The target was a phospholipase C/D domain-containing protein from Bacillales.

Target sequence: MGSRFMHLLISDFVCKELSIKQRGEMLLGAIAPDAISEKNDTHFVGDQFKYGVNRRWEYGRFIMKYKERITEPFMLGYLTHLVADEVWAMKSYFSGFEERIKNDPTLYERYHQDFRLCDAKLNEKYASDGLYEALNSAVYIPSIEELDEKNVLEFKKHALDDFNYPIGHIEQELSIFSFEEILAYLERSAYRALDVCRPLFVTGNIKMNPYALFD

Starting minibinder sequence: ELKIEFDSEEEAKEWIKFIVKYLKKNGVKDISEDDISKEAAKKFVLLFLDGKDLSTILEKIKEI

Here is the predicted structure of the unmutated complex.
């Protein structure tokens, strides 16, 4: 539910903390789950997921399905996306907004505009460290059931375009979110994604909350 | 090889508590937290994440 650029930042944080050298693969994996029109298939959402009733982001099923490959950089990037979506869905930062979207479809367009404005602000704050170049160079996409290589490569072009923003967007105020809430979300998601990825990467230990699975 | 490890006795109890709640909601009525060892809980979680149905999971953890 966060923007493509937010997912790049979260995944890149984990990539650096784990000293993963294939940065471009990590970044490409981080945007891949959104590269398809039927997102429930790529996001491993449990049967109980509904608008306004977030239940289970079953990223553990993704881990088990791909257990032989899960520590590959692309797959870890994919996993950071799923974890970050859990944080977005479960946090009260954005509670009430999903209900309002149901009542006013024009809020969806304003929601997306806020993401474009956030991306400009986040680019200004974080993007200088070769992020664009790392993503641009990434071409490897593993063959997994959830993804179409052609769709991921096309989506990569859209993600690269998020680095091109009107300079006026940096100063433009958000209409739905506060930028403080966005920064809090990013920090929480980055550390949660690391908490999930590090034990898996280092010792093969799956880290989850039982309520995410069984509640 | 992937695994579930519990960092503490408190974490293990939390996992067992939620597993029992889930089992009761899904028709397994005569079960308590004392019926599920830590090793059975770890195996339950792995099989559940692997997509096994409940009857298969229960059969496989009986020998633990």
């Amino acid at each position: 539910m966060g923007s493509r650029f937010m997912h790049l930042l979260i995944s890149d944080f984990v990539c650096k903390e784990l000293s993963i050298k294939q940065r471009g693969e990590m970044l490409l994996g981080a945007i891949a789950p959104d590269a398809i029109s039927e997102k429930n298939d790529t996001h491993f959402v449990g049967d109980q997921f509904k608008y306004g009733v977030n239940r289970r982001w079953e990223y553990g099923r993704f881990i088990m399905k791909y257990k032989e490959r899960i520590t590959e950089p692309f797959m870890l990037g994919y996993l950071t996306h799923l974890v970050a979506d859990e944080v977005w869905a479960m946090k009260s930062y954005f509670s009430g907004f999903e209900e309002r979207i149901k009542n006013d479809p024009t809020l969806y367009e304003r929601y997306h505009q806020d993401f474009r404005l956030c991306d400009a602000k986040l680019n200004e704050k974080y993007a200088s460290d070769g992020l664009y170049e790392a993503l641009n160079s990434a071409v490897y996409i593993p063959s997994i059931e959830e993804l179409d290589e052609k769709n991921v490569l096309e989506f990569k072009k859209h993600a690269l375009d998020d680095f091109n923003y009107p300079i006026g967007h940096i100063e433009q105020e958000l209409s739905i979110f506060s930028f403080e809430e966005i920064l809090a979300y990013l920090e929480r998601s980055a550390y949660r994604a690391l908490d999930v990825c590090r034990p898996l990467f280092v010792t093969g230990n799956i880290k989850m909350n039982p309520y995410a699975l069984f509640d | 090889e992937l695994k579930i490890e519990f960092d503490s006795e408190e974490e293990a109890k939390e996992w067992i508590k939620f597993i029992v709640k889930y089992l009761k909601k899904n028709g397994v009525k005569d079960i308590s937290e004392d019926d599920i060892s830590k090793e059975a809980a770890k195996k339950f979680v792995l099989l559940f994440l692997d997509g096994k149905d409940l009857s298969t999971i229960l059969e496989k953890i009986k020998e633990i």

All structures and binding outcomes described here were computed, and none was measured experimentally.

## Candidate 1: L2F

Applied to the starting design, L2F was predicted to be binding-neutral and was not kept. Binder loop residue Leu2 lay against target Lys67, Leu200, Gly204 and Ile206. Phenylalanine also reached target Ile63 and Ile70, but binder Phe48 lost its backbone hydrogen bond to target Arg61.

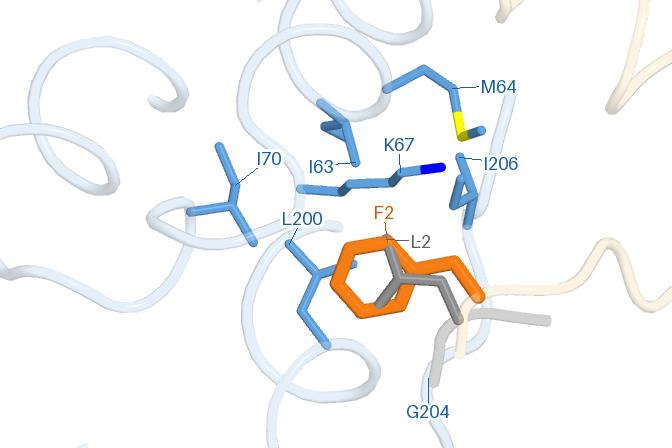
L2F, with the old side chain in gray, the new in orange, and target residues including Ile63, Lys67 and Ile70 in blue. These views use one predicted model apiece and draw its polar contacts as dashes; only those that persist from model to model count as bonds in the text.

## Candidate 2: F18L/L49Q/D50M

F18L/L49Q/D50M, when placed in the starting design, shifted predicted binding very unfavorably. Binder Phe18 in helix 1 had touched target Pro210, Tyr211, Phe214 and Asp215, while Leu49 and Asp50 in helix 2 had both met target Met64. Making position 49 polar may have disrupted hydrophobic packing, but no reliable complex was obtained to show this.

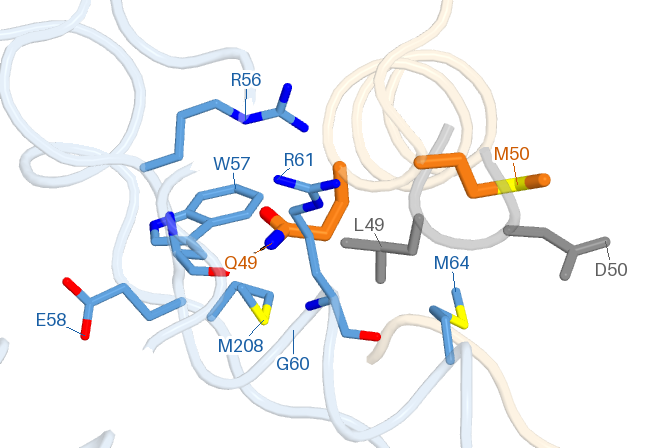
L49Q and D50M beside target Gly60, Arg61, Met64 and Met208.

## Candidate 3: E14I/I36L/F48L

The E14I/I36L/F48L variant was predicted to bind about the same as the starting design and was set aside. In helix 1, Ile14 gained packing against target Pro210 and Tyr211. In helix 2, Leu48 met target Trp57 instead of Arg61, Leu213 and Phe214. Binder loop position 36 had no persistent target contact before or after.

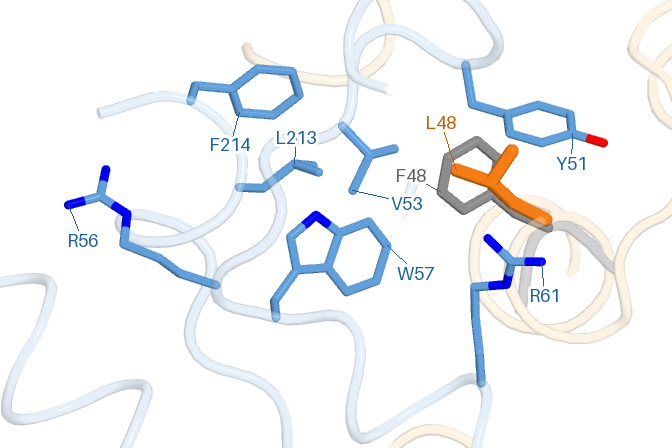
F48L with target Trp57, Arg61, Leu213 and Phe214.

## Candidate 4: K3M/E5K/L46Q

K3M/E5K/L46Q was predicted to be highly detrimental relative to the starting design. The binder's Lys3 backbone had paired with target Gly204 and Ile206, its Glu5 had touched target Asn205, and its Leu46 in helix 2 had covered target Met64. Losing that hydrophobic contact was one possible cause, although the variant could not be placed reliably.

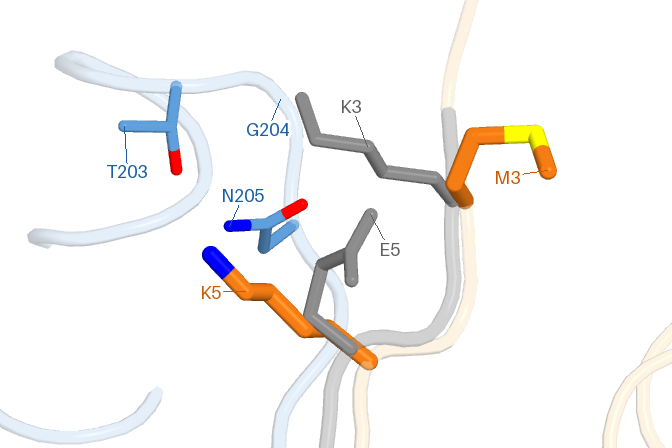
K3M and E5K alongside target Thr203, Gly204 and Asn205.

## Candidate 5: F18L

Judged against the starting design, the F18L variant's predicted hold on the target was firmer, making it the best design so far. The smaller helix 1 side chain retained target Pro210, Tyr211 and Phe214 but left Asp215, and binder Lys3 gained contact with target Thr203. Leucine may have fitted this ring-lined surface more easily. The result also pointed to the helix 2 mutations as the likelier problem in candidate 2.

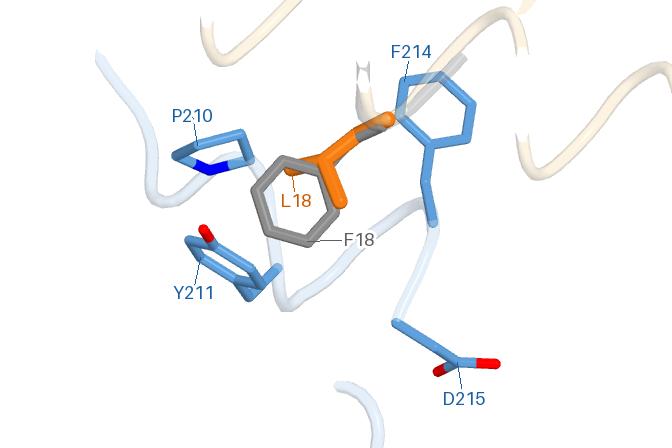
F18L with target Pro210, Tyr211, Phe214 and Asp215.

## Candidate 6: E14I

The binder bearing E14I performed like the best design so far in the predictions and was not adopted. Isoleucine exchanged the glutamate's hydrogen bond to target Tyr211 for packing against Pro210, while still touching Tyr211. Elsewhere, binder Glu5 gained backbone pairing with target Ile206, and binder Glu11 lost its salt bridge to target Lys207. These changes may have balanced out.

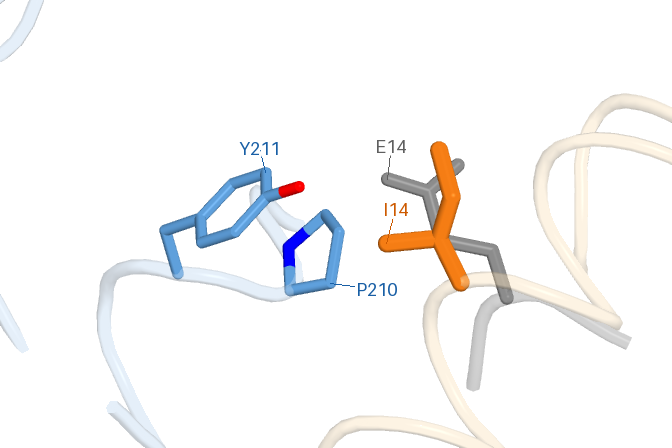
E14I beside target Pro210 and Tyr211.

## Candidate 7: L2Y/E11D/V45I

Applied to the best design so far, L2Y/E11D/V45I disfavored predicted binding. Binder Tyr2 hydrogen-bonded to the backbone of target Lys67. However, the shorter Asp11 in helix 1 lost the salt bridge to target Lys207, and Ile45 in helix 2 left target Phe214, only grazing Met208 and Leu213. The mutations' separate effects were unresolved.

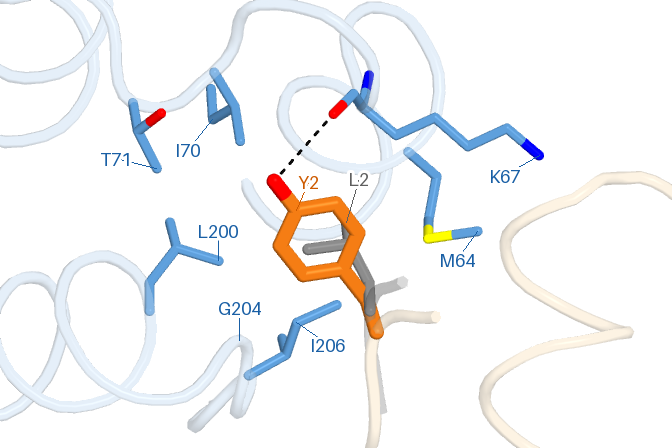
L2Y among target Lys67, Ile70, Leu200 and Ile206.

## Candidate 8: I4W/E11P/E14M

I4W/E11P/E14M, when placed in the best design so far, shifted computed binding sharply for the worse, leaving no dependable bound structure. Binder Ile4, Glu11 and Glu14 had engaged target Ile206, Lys207 and Tyr211, respectively. Tryptophan could have crowded the binder's loop, and proline, which lacks a backbone amide hydrogen, could have distorted helix 1.

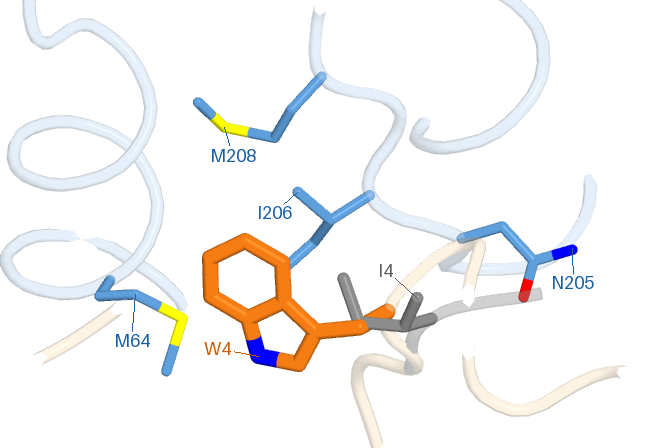
I4W near target Met64, Asn205, Ile206 and Met208.

## Candidate 9: L2F/E5Q/E11Q

The L2F/E5Q/E11Q variant and the best design so far were predicted to bind about equally, so the latter stayed. Binder Phe2 again reached target Ile63 and Ile70, and the binder's Gln5 backbone paired with target Ile206. Binder Gln11 touched target Pro210 in place of the Lys207 salt bridge, a loss that perhaps offset the gains.

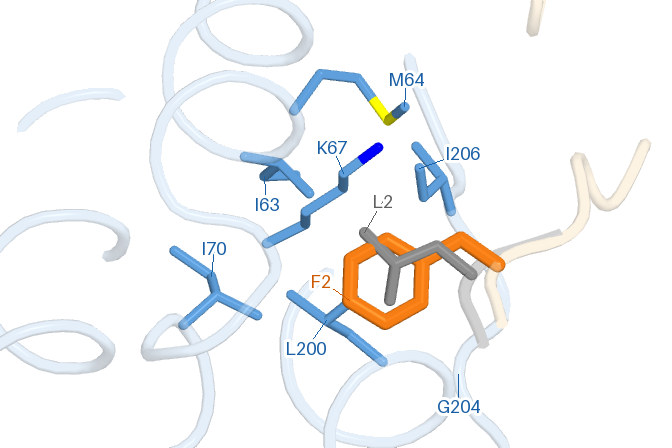
L2F among target Ile63, Lys67, Ile70 and Leu200.

## Candidate 10: D50E

D50E was predicted to be neutral relative to the best design so far and was not retained. The longer helix 2 side chain stayed against target Met64 and added a salt bridge to Lys67. Such pairs often contribute little when water competes for the charges, which may have applied here.

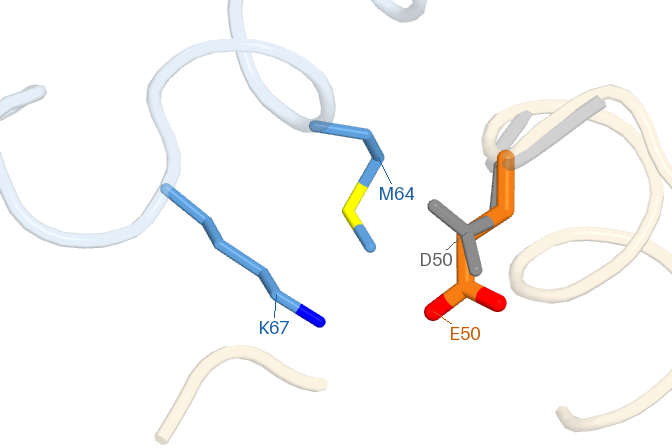
D50E with target Met64 and Lys67.

## Candidate 11: E5Q/E14I/W15Y

Judged against the best design so far, the E5Q/E14I/W15Y variant's modelled hold was firmer, and all three mutations were carried forward with F18L. Binder Gln5 hydrogen-bonded to target Asn205 and paired with the backbone of Ile206, while binder Ile14 covered target Pro210 and Tyr211. In helix 1, Tyr15 gave up tryptophan's packing against target Met208 and Leu213 but hydrogen-bonded to the Met208 backbone. E14I had been neutral alone and E5Q had appeared in a neutral set, so the gain could have reflected W15Y or the combination.

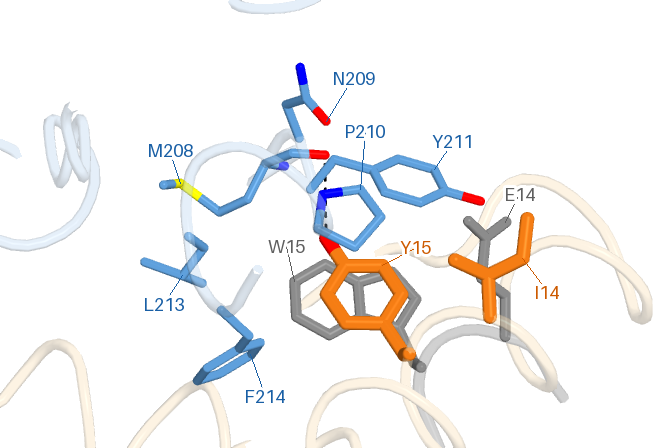
W15Y and E14I beside target Met208, Pro210, Tyr211 and Phe214.

## Candidate 12: F48L

The binder bearing F48L was computed to perform like the best design so far and did not replace it. Leucine kept contact with target Phe214 but lost Leu213 and the backbone hydrogen bond to Arg61, while binder Leu18 regained target Phe214. An aromatic ring at position 48 therefore appeared dispensable.

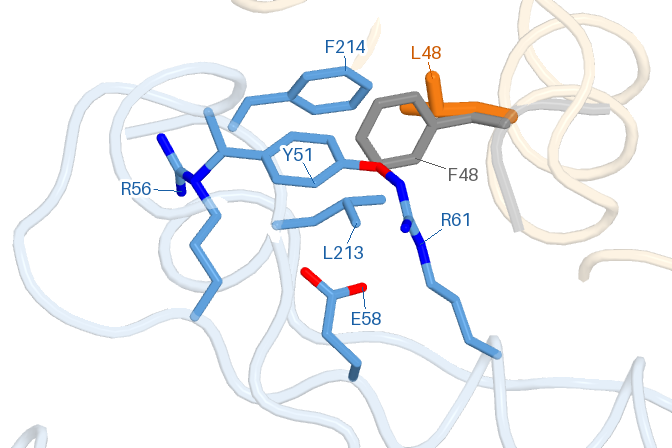
F48L near target Arg61, Leu213 and Phe214.

## Candidate 13: I4W/F48R/L49M

Applied to the best design so far, I4W/F48R/L49M strongly disfavored predicted binding. Binder Trp4 still touched target Ile206, but its neighbor Gln5 lost its hydrogen bonds to target Asn205 and Ile206. Binder Arg48 left target Leu213 and Phe214 for a salt bridge with Glu58, close to the like-charged Arg56. Binder Met49 also lost target Leu213. Both weaker loop pairing and lost hydrophobic packing could have contributed.

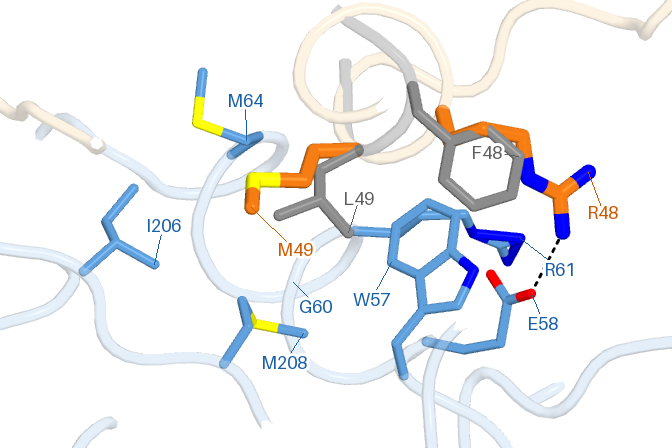
L49M and F48R with target Glu58, Gly60, Ile206 and Met208.

## Candidate 14: L18R

L18R, when placed in the best design so far, left predicted binding about where it was and was not kept. Arginine hydrogen-bonded to the backbones of target Pro210, Tyr211 and Leu213 while lying against Tyr211 and Phe214. Possibly offsetting this, binder Tyr15 lost target Phe214, and binder Lys21 lost its salt bridge to target Asp215.

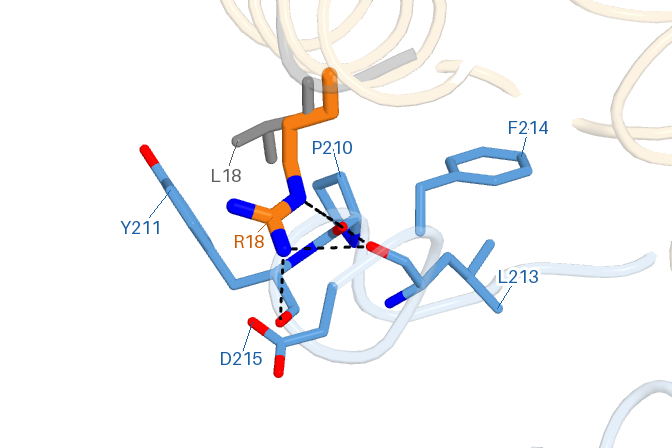
L18R among target Pro210, Tyr211, Leu213, Phe214 and Asp215.

## Candidate 15: K3Q

K3Q was expected to be neutral for binding relative to the best design so far, which remained in place. Both residues paired with target Gly204 and Ile206 through backbone atoms, an interaction that probably depended little on the side chain.

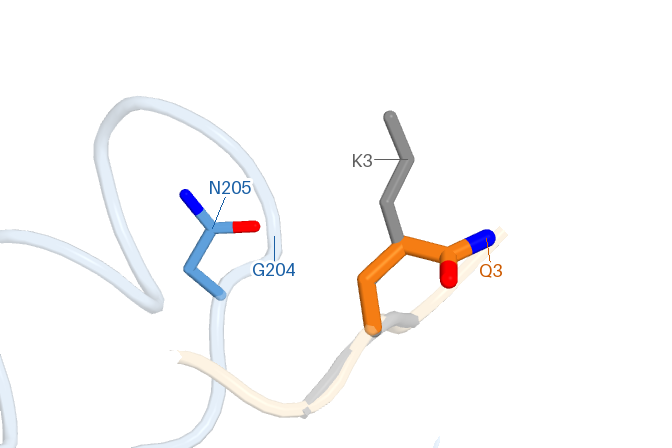
K3Q beside target Gly204 and Asn205.

## Candidate 16: L2K/Y15W/K60E

Judged against the best design so far, the L2K/Y15W/K60E variant's predicted hold was neither firmer nor looser, and it was set aside. Binder Lys2 kept leucine's contacts, reached target Leu200 and hydrogen-bonded to the target's Lys67 backbone. Binder Trp15 traded the hydrogen bond to target Met208 for broader packing, and position 60 in helix 3 made no lasting contact. Tyrosine at position 15 thus appeared nonessential in this combination.

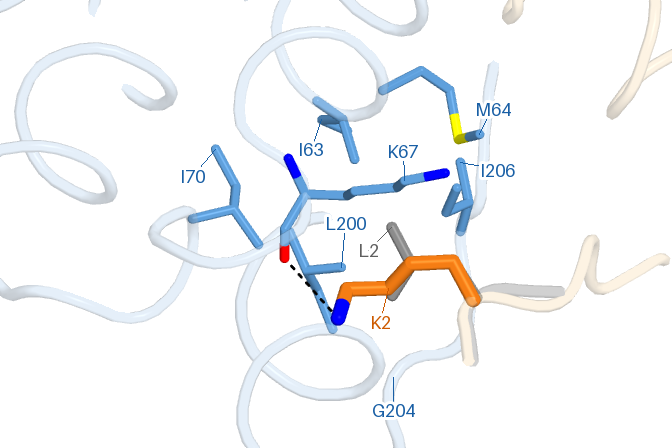
L2K among target Lys67, Leu200, Gly204 and Ile206.

## Candidate 17: K3L/I4Y/K25D

The binder bearing K3L/I4Y/K25D greatly underperformed the best design so far in the predictions. Binder Leu3 preserved its backbone pairing, and Asp25 in helix 1 lost only a marginal contact with target Asp215. Binder Tyr4 gained packing and a hydrogen bond with target Met208, but binder Gln5 lost its bonds to target Asn205 and Ile206. As in candidate 13, a large ring at position 4 may have displaced the adjoining loop.

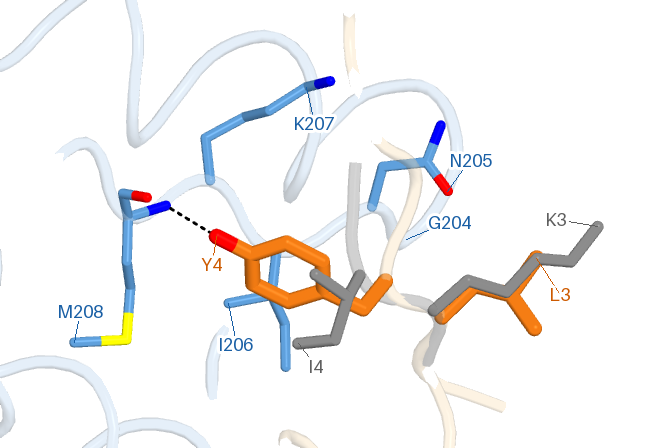
K3L and I4Y along target Gly204 to Met208.

## Candidate 18: K3R

Applied to the best design so far, K3R was predicted to be binding-neutral and was not adopted. Arginine kept the backbone pairing and added hydrogen bonds to target Asn205 and the Thr203 backbone. The contacts did not explain the lack of benefit.

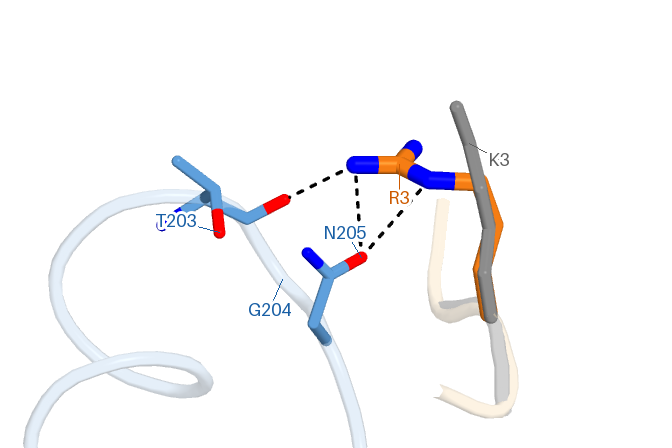
K3R beside target Thr203, Gly204 and Asn205.

## Final design and target preferences

The overall best design was candidate 11, carrying E5Q/E14I/W15Y/F18L. It was predicted to bind far better than the starting design, and its interface was modelled with confidence.

Final sequence: ELKIQFDSEEEAKIYIKLIVKYLKKNGVKDISEDDISKEAAKKFVLLFLDGKDLSTILEKIKEI

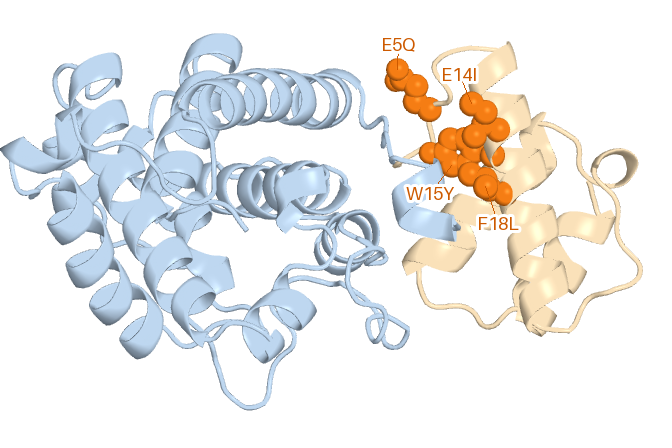
The final complex, with the target in pale blue, the binder in pale orange and the mutated side chains as orange spheres.

The predictions favored a binder whose N-terminal loop paired with target Gly204 and Ile206 through the backbones of positions 3 and 5, with isoleucine between them. Position 3 accepted lysine, glutamine or arginine, and position 2 accepted leucine, phenylalanine or, in combination, lysine. Against target Pro210, Tyr211 and Phe214, the favored helix 1 face combined Ile14, an aromatic residue at 15, and leucine rather than phenylalanine at 18, where arginine served about as well. Binder Ile19, Tyr22, Phe44 and Val45 also surrounded target Phe214, as did phenylalanine or leucine at 48. Binder Leu46 and Leu49 supplied hydrophobic cover for target Met64, Met208 and Leu213.

The predictions disfavored designs with large aromatics at binder position 4, proline at 11, glutamine at 46 or 49, or arginine at 48, and less severely L2Y/E11D/V45I. Each of these mutations was tested only alongside others, so individual blame remained uncertain. Extra salt bridges or hydrogen bonds from positions 3, 18 and 50 brought no predicted gain by themselves.